Scientist: Which surface does this minibinder cover on its target, a DUF6318 domain-containing protein from Micrococcales?

The target sequence is MGAVVAVGSVVAGCTGGGDPGPSPTVEEPVVTSPSETPEPTPTETGPAKPERPAAMERDDVEGAAAAAEYFLELYPYVMATGDTVEWDAMTWTETCTFCTSVSQDAATVQDQAETFTGAQISVSNPDVGAFDDFLGGYPIIFDFEQTPHRRVAQDGTVVSEDDGDAGRLQIDVLNREGAWLVLAVGDAE

The starting binder is RRRRLRYMIKYFFYRLKAKAYIIYADLKEKYEEKNPKFFNFVEKTYKFIKNLLSYLQDQVLYRLFR

Here is the predicted structure of the unmutated complex.
Amino acid sequence: MGAVVAVGSVVAGCTGGGDPGPSPTVEEPVVTSPSETPEPTPTETGPAKPERPAAMERDDVEGAAAAAEYFLELYPYVMATGDTVEWDAMTWTETCTFCTSVSQDAATVQDQAETFTGAQISVSNPDVGAFDDFLGGYPIIFDFEQTPHRRVAQDGTVVSEDDGDAGRLQIDVLNREGAWLVLAVGDAE
Amino acid sequence: RRRRLRYMIKYFFYRLKAKAYIIYADLKEKYEEKNPKFFNFVEKTYKFIKNLLSYLQDQVLYRLFR
């Protein structure tokens, strides 16, 4: 213990290099894949985390459609749990306003200790457009349905409630270095 | 129909802004550390282009739908 103090200082030494660096964000040891996180424990049965479909490993139209569907299916999970890791990893924040709004909403639900339920998304009839040579990706149009959903405050008050939705949406995806990224989500037409 | 025209105009400008960002992101990955002065120019240029495209989109929509 005291050694540090000194010693080494800098790691070198507790003084100079021993400034616990403004930087080392506490160097976590790399235990980086503990799926068993310290328990976010949704008290009620939260939605299961969707798994990446095998087709998403493809880099063609079938992979694009699979990635788009997977991303949309993440929505109720993200809103209910606040776990935005996969959502944010697939989001290009500068181009996808919808995506970043969802991340912010999920954070708000957690910050206010609200409970979000519902909003399961089903898509059908994928229409994968021609590869967009200008952007390097695919525009995809789905028919979608979204189930009713609610946000309930910590004290039991219903903060918001929605009967769900149905319609058509467009999601633009591109594959960059083997990963699918969402450029935008919006109403089709 | 006017609604479809409005959508097509918005989508056109979205594609231009998205492409500009993609180019910016590629240049950031390659040059932000290797040549910071060049990258600073790249970043300023990107921000200017993004703002210009947003301004043009607004002007086109205003003139066509006013």

Colleague: It covers several strands and their neighbouring loops, mostly with the first of its two helices. There the target offers hydrophobic W92, F134 and L135 among acidic E94, D132 and D172, along with polar Q170 and basic R176. All the structures and outcomes here are computed predictions, not measurements.

Scientist: What's the verdict on E29W in the binder?

Colleague: Neutral, with predicted binding about unchanged. E29, on helix 1, forms a salt bridge with target R176 but sits near the like charge of target E177. Tryptophan makes no steady contact, so losing an attraction and a repulsion together may even out. The starting design remains the current lead.

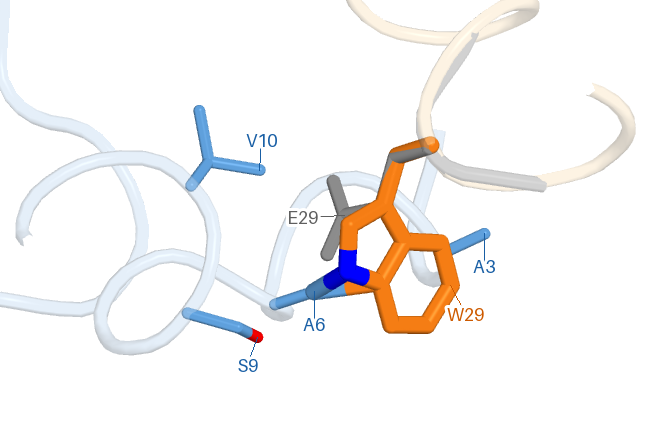
E29W near target A3, A6, S9 and V10, with the old binder laid onto the new pose, the old side chain gray, the new one orange and target residues blue. Only one of the repeated predictions is pictured each time, with dashes for its possible hydrogen bonds; a bond that most other predictions lack is treated as absent in the text.

Scientist: With Y7M+Q57E, does the binder hold onto the target any differently?

Colleague: Yes, it's predicted to hold on better, and both swaps enter the current lead. On helix 1, methionine gives up the tyrosine's hydrogen bond to target Q170 but still rests against target E189. Position 57, on helix 2, has no lasting contact either way. These contacts don't explain the gain, and neither swap can take sole credit.

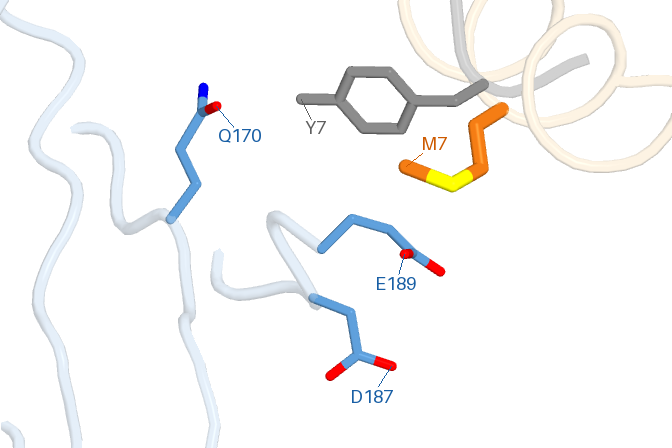
Y7M with target Q170, D187 and E189.

Scientist: Is R15Y+Y21L an upgrade?

Colleague: No, a large predicted downgrade. In the current lead, R15 pairs with target D132 and lies against F134 and L135, while binder Y21 covers target W92, E94 and T95. The variant can't be placed reliably, so its contacts are unknown. Losing the positive charge, the broad aromatic ring or both could be responsible.

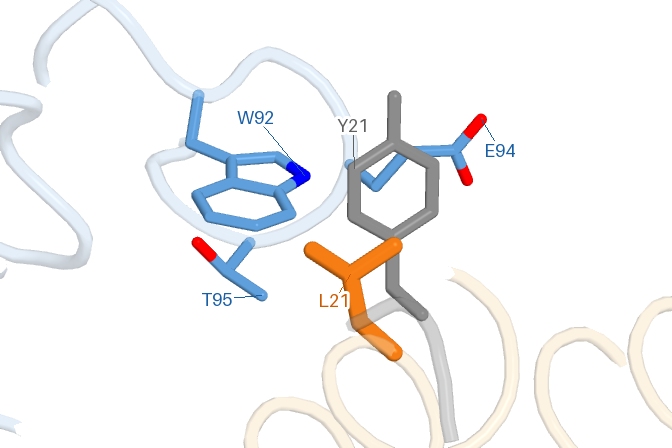
Y21L with target W92, E94 and T95.

Scientist: Does R1S+E43K gain or lose affinity compared with the current lead?

Colleague: It gains predicted affinity, and both swaps carry forward. Neither position 1, at the binder's tip, nor 43, on helix 2, touches the target steadily before or after. Replacing an acid with lysine might suit this acidic target at a distance, but the other swap removes a positive charge, so the cause stays open.

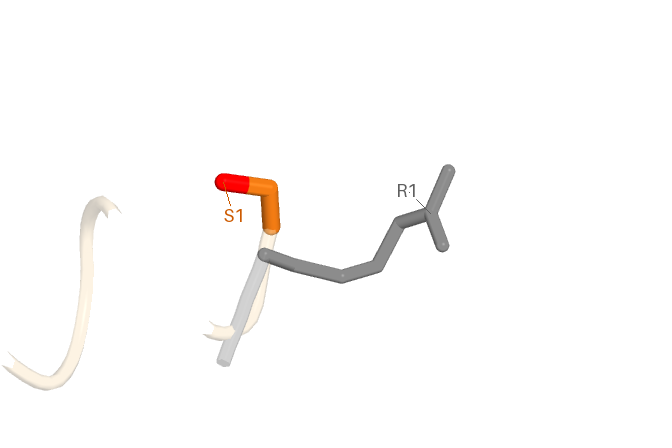
R1S, with no target residue close enough to be drawn.

Scientist: How does L16F+A25D come out?

Colleague: Unfavourably, with far weaker predicted binding. Binder position 16 leans on target F134 as either leucine or phenylalanine. Further along helix 1, A25 sits against target W92, and aspartate trades that contact for a salt bridge to target R176. A charge beside the tryptophan may cost more than the bridge returns, though the bulkier F16 could also contribute.

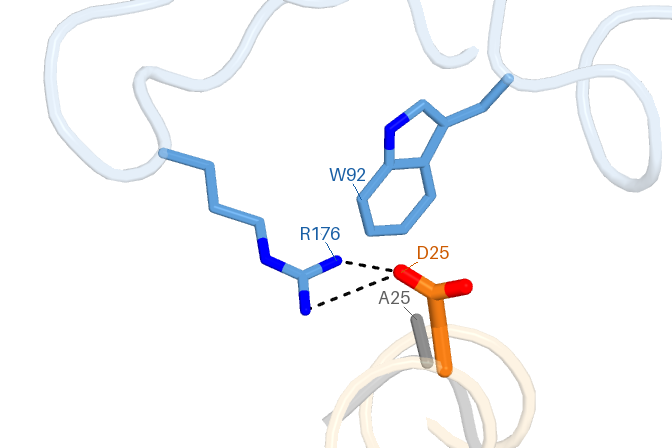
A25D with target W92 and R176.

Scientist: If we swap in K19V+D26Q, does the hold change?

Colleague: Yes, the modelled hold is much weaker, with no dependable bound arrangement. Binder K19 normally lies against target F134 and hydrogen-bonds to its backbone, while binder D26 pairs with target R176. Valine's side chain can't donate that hydrogen bond, and glutamine lacks the charge for a salt bridge. Either loss could matter.

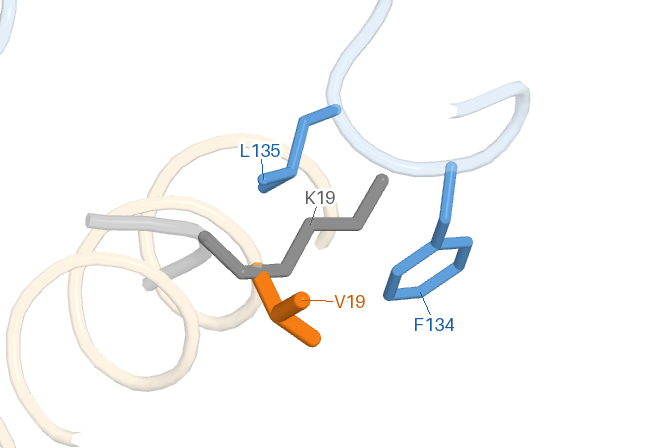
K19V with target F134 and L135.

Scientist: Would R15L+K50R count as an upgrade?

Colleague: No, it's a steep computed downgrade, and where the binder sits becomes uncertain. Leucine can't reproduce R15's salt bridge to target D132. On helix 2, arginine keeps the charge that K50 offers target E94, though in a different shape. Since both steps replacing R15 fare badly, I suspect that position, but neither isolates it.

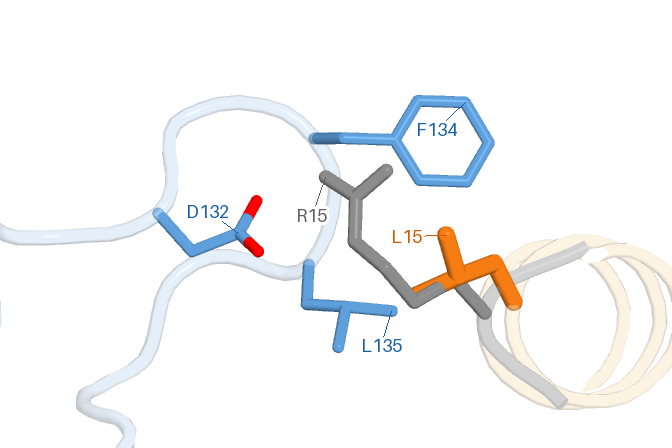
R15L with target D132, F134 and L135.

Scientist: Explain whether M7I+K19M gains or loses affinity.

Colleague: It loses a great deal of predicted affinity and has no well-defined placement. In the current lead, M7 touches target M1, and branched isoleucine has less reach. At binder position 19, methionine resembles lysine's long hydrocarbon stem but lacks the amino group that bonds to the backbone of target F134. This step can't separate the two effects.

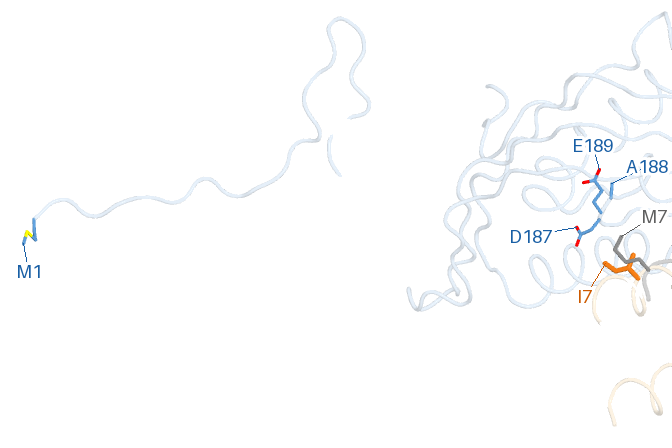
M7I with target M1, D187, A188 and E189.

Scientist: What's the verdict on K19L alone?

Colleague: Strongly unfavourable: predicted binding is far weaker, and no trustworthy pose emerges. This single swap shows that the lysine matters in its own right. Leucine could in principle pack against target F134, but its side chain can't bond to the backbone. Valine and methionine share that limitation, which suggests the site needs lysine's charged, hydrogen-bonding tip.

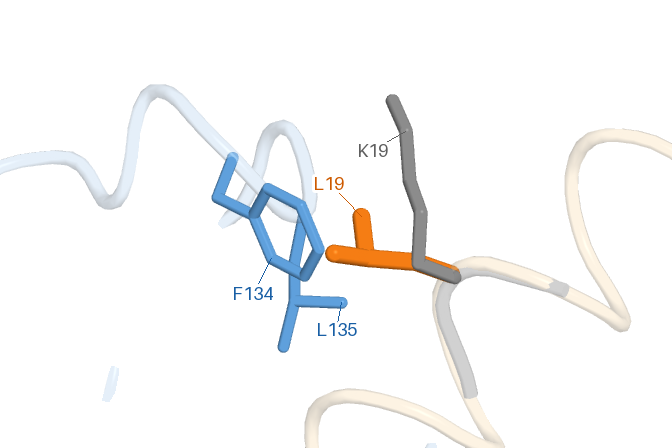
K19L with target F134 and L135, the variant laid onto the earlier design's pose.

Scientist: Does I22H+E29D hold onto the target any differently?

Colleague: Yes, it's expected to lose hold. Binder I22 nestles against target W92, L135 and L174. Histidine keeps W92 and L135 and adds a hydrogen bond to the L135 backbone, but loses L174. Binder D29 has the same charged neighbours as E29.

The rest of helix 1 shifts too. Binder Y14 and A18 pick up target L135, and Y14 also reaches target L183. However, binder K19 loses its backbone bond, Y21 leaves target T95 and A25 leaves target W92. The new contacts apparently don't repay the ones they displace.

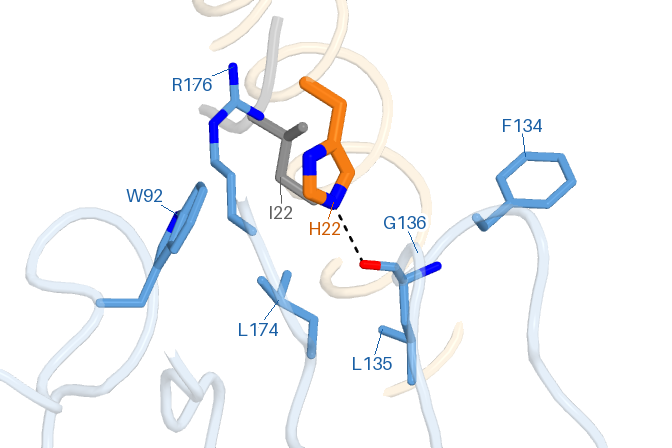
I22H with target W92, F134, L135, G136, L174 and R176.

Scientist: Is K10V+K50Y an upgrade on the current lead?

Colleague: No, the prediction is a major downgrade. Binder position 10 has no stable contact in either form. K50 forms a salt bridge with target E94, whereas tyrosine finds no steady partner. Binder Y46 also loses its hydrogen bond to E94, and I22 and A25 slip off target L135 and W92, respectively. Releasing E94 plausibly loosens the wider interface, although both swaps remove positive charge near an acidic target.

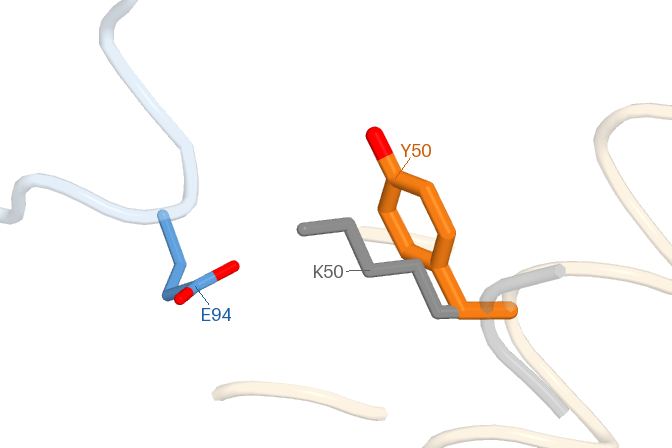
K50Y with target E94.

Scientist: Which way does affinity move with Y14S?

Colleague: Predicted affinity drops sharply. From helix 1, Y14 hydrogen-bonds to target D172 and lays its ring against D172 and A184 on the strands. The serine variant has no reliable docking position. Serine keeps a hydroxyl, but is probably too short to deliver it or fill the space the ring leaves.

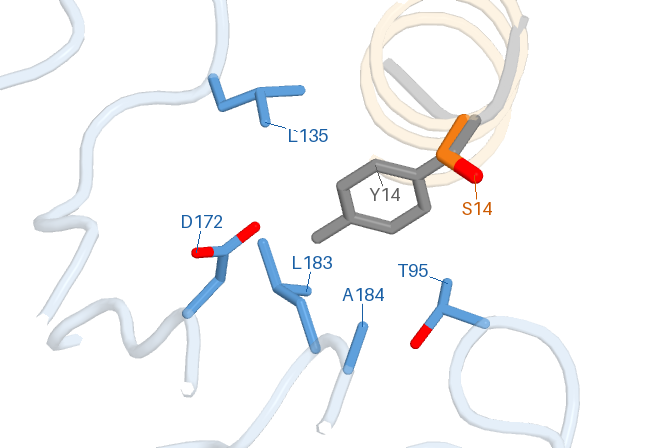
Y14S with target T95, L135, D172, L183 and A184, the variant laid onto the earlier design's pose.

Scientist: And the verdict on A25V?

Colleague: Favourable: predicted binding improves, and V25 joins the current lead. Like alanine, valine rests on target W92, and elsewhere binder M7 gains a contact with target A188. A somewhat larger nonpolar side chain probably fits the tryptophan more snugly. That agrees with the poor result when aspartate occupies this position, though that step includes another swap.

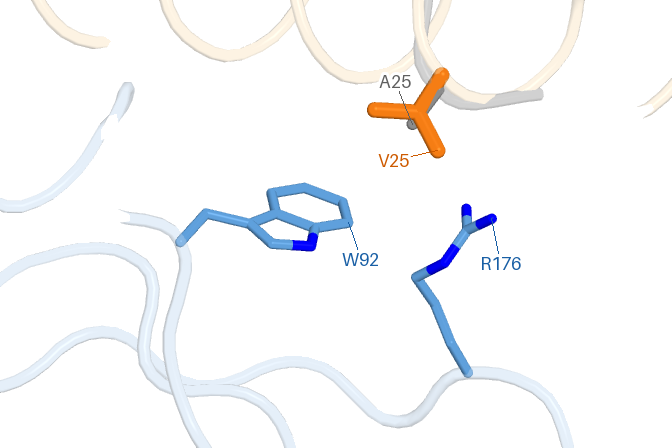
A25V with target W92 and R176.

Scientist: If we swap in Y11H+K19M, is the grip any different?

Colleague: Yes, the computed grip is far weaker, and the binder's placement is unresolved. Y11, on helix 1, hydrogen-bonds to target Q170 and D172, which the shorter histidine may not reach. But methionine again removes the lysine tip that bonds to target F134. That alone might explain the drop, so we learn little about H11.

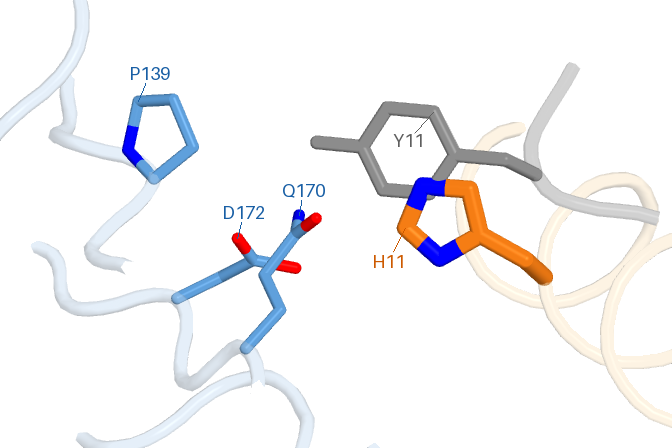
Y11H with target P139, Q170 and D172.

Scientist: Is M7I+I22A an upgrade?

Colleague: No, a predicted downgrade. Binder M7 lies against target A188 and E189, and isoleucine keeps neither contact. At binder position 22, alanine still meets target W92 but no longer reaches L135. Both swaps reduce packing, so either may contribute.

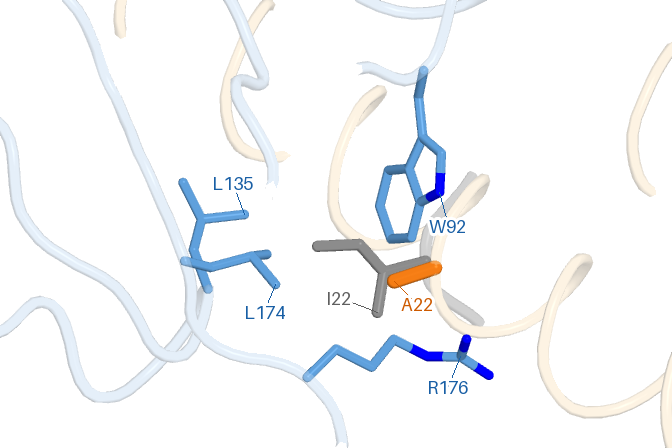
I22A with target W92, L135, L174 and R176.

Scientist: Which design ranks best overall?

Colleague: The one carrying R1S+Y7M+A25V+E43K+Q57E. Its predicted binding is far better than the starting design's, and its interface is modelled with confidence.

Its sequence is SRRRLRMMIKYFFYRLKAKAYIIYVDLKEKYEEKNPKFFNFVKKTYKFIKNLLSYLEDQVLYRLFR

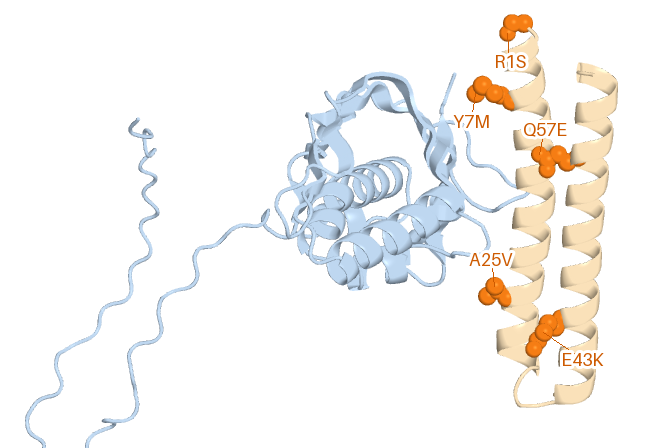
The whole final complex, with the target pale blue, the binder pale orange and side chains that differ from the start as orange spheres.

Scientist: So what does this target want from a binder?

Colleague: The predictions favour a helix that combines nonpolar packing with well-placed polar tips. Single swaps give the clearest case for three binder residues: lysine at 19 for the backbone of target F134, tyrosine at 14 for target D172, and valine at 25 against target W92.

Paired swaps give more tentative support to binder R15 and K50 facing target D132 and E94, and to binder D26 facing target R176. They also suggest keeping the binder's aromatic Y21, hydrophobic I22 and flexible M7. Its Y11 and Y46 supply further hydrogen bonds whose separate worth is untested, while position 29 tolerates tryptophan.

The predictions argue against a nonpolar side chain at binder position 19 or a small one at 14. Less certainly, they discourage removing the charges at 15, 26 and 50, making 22 small or polar, or putting an acid at 25, even when a swap brings a new hydrogen bond or salt bridge.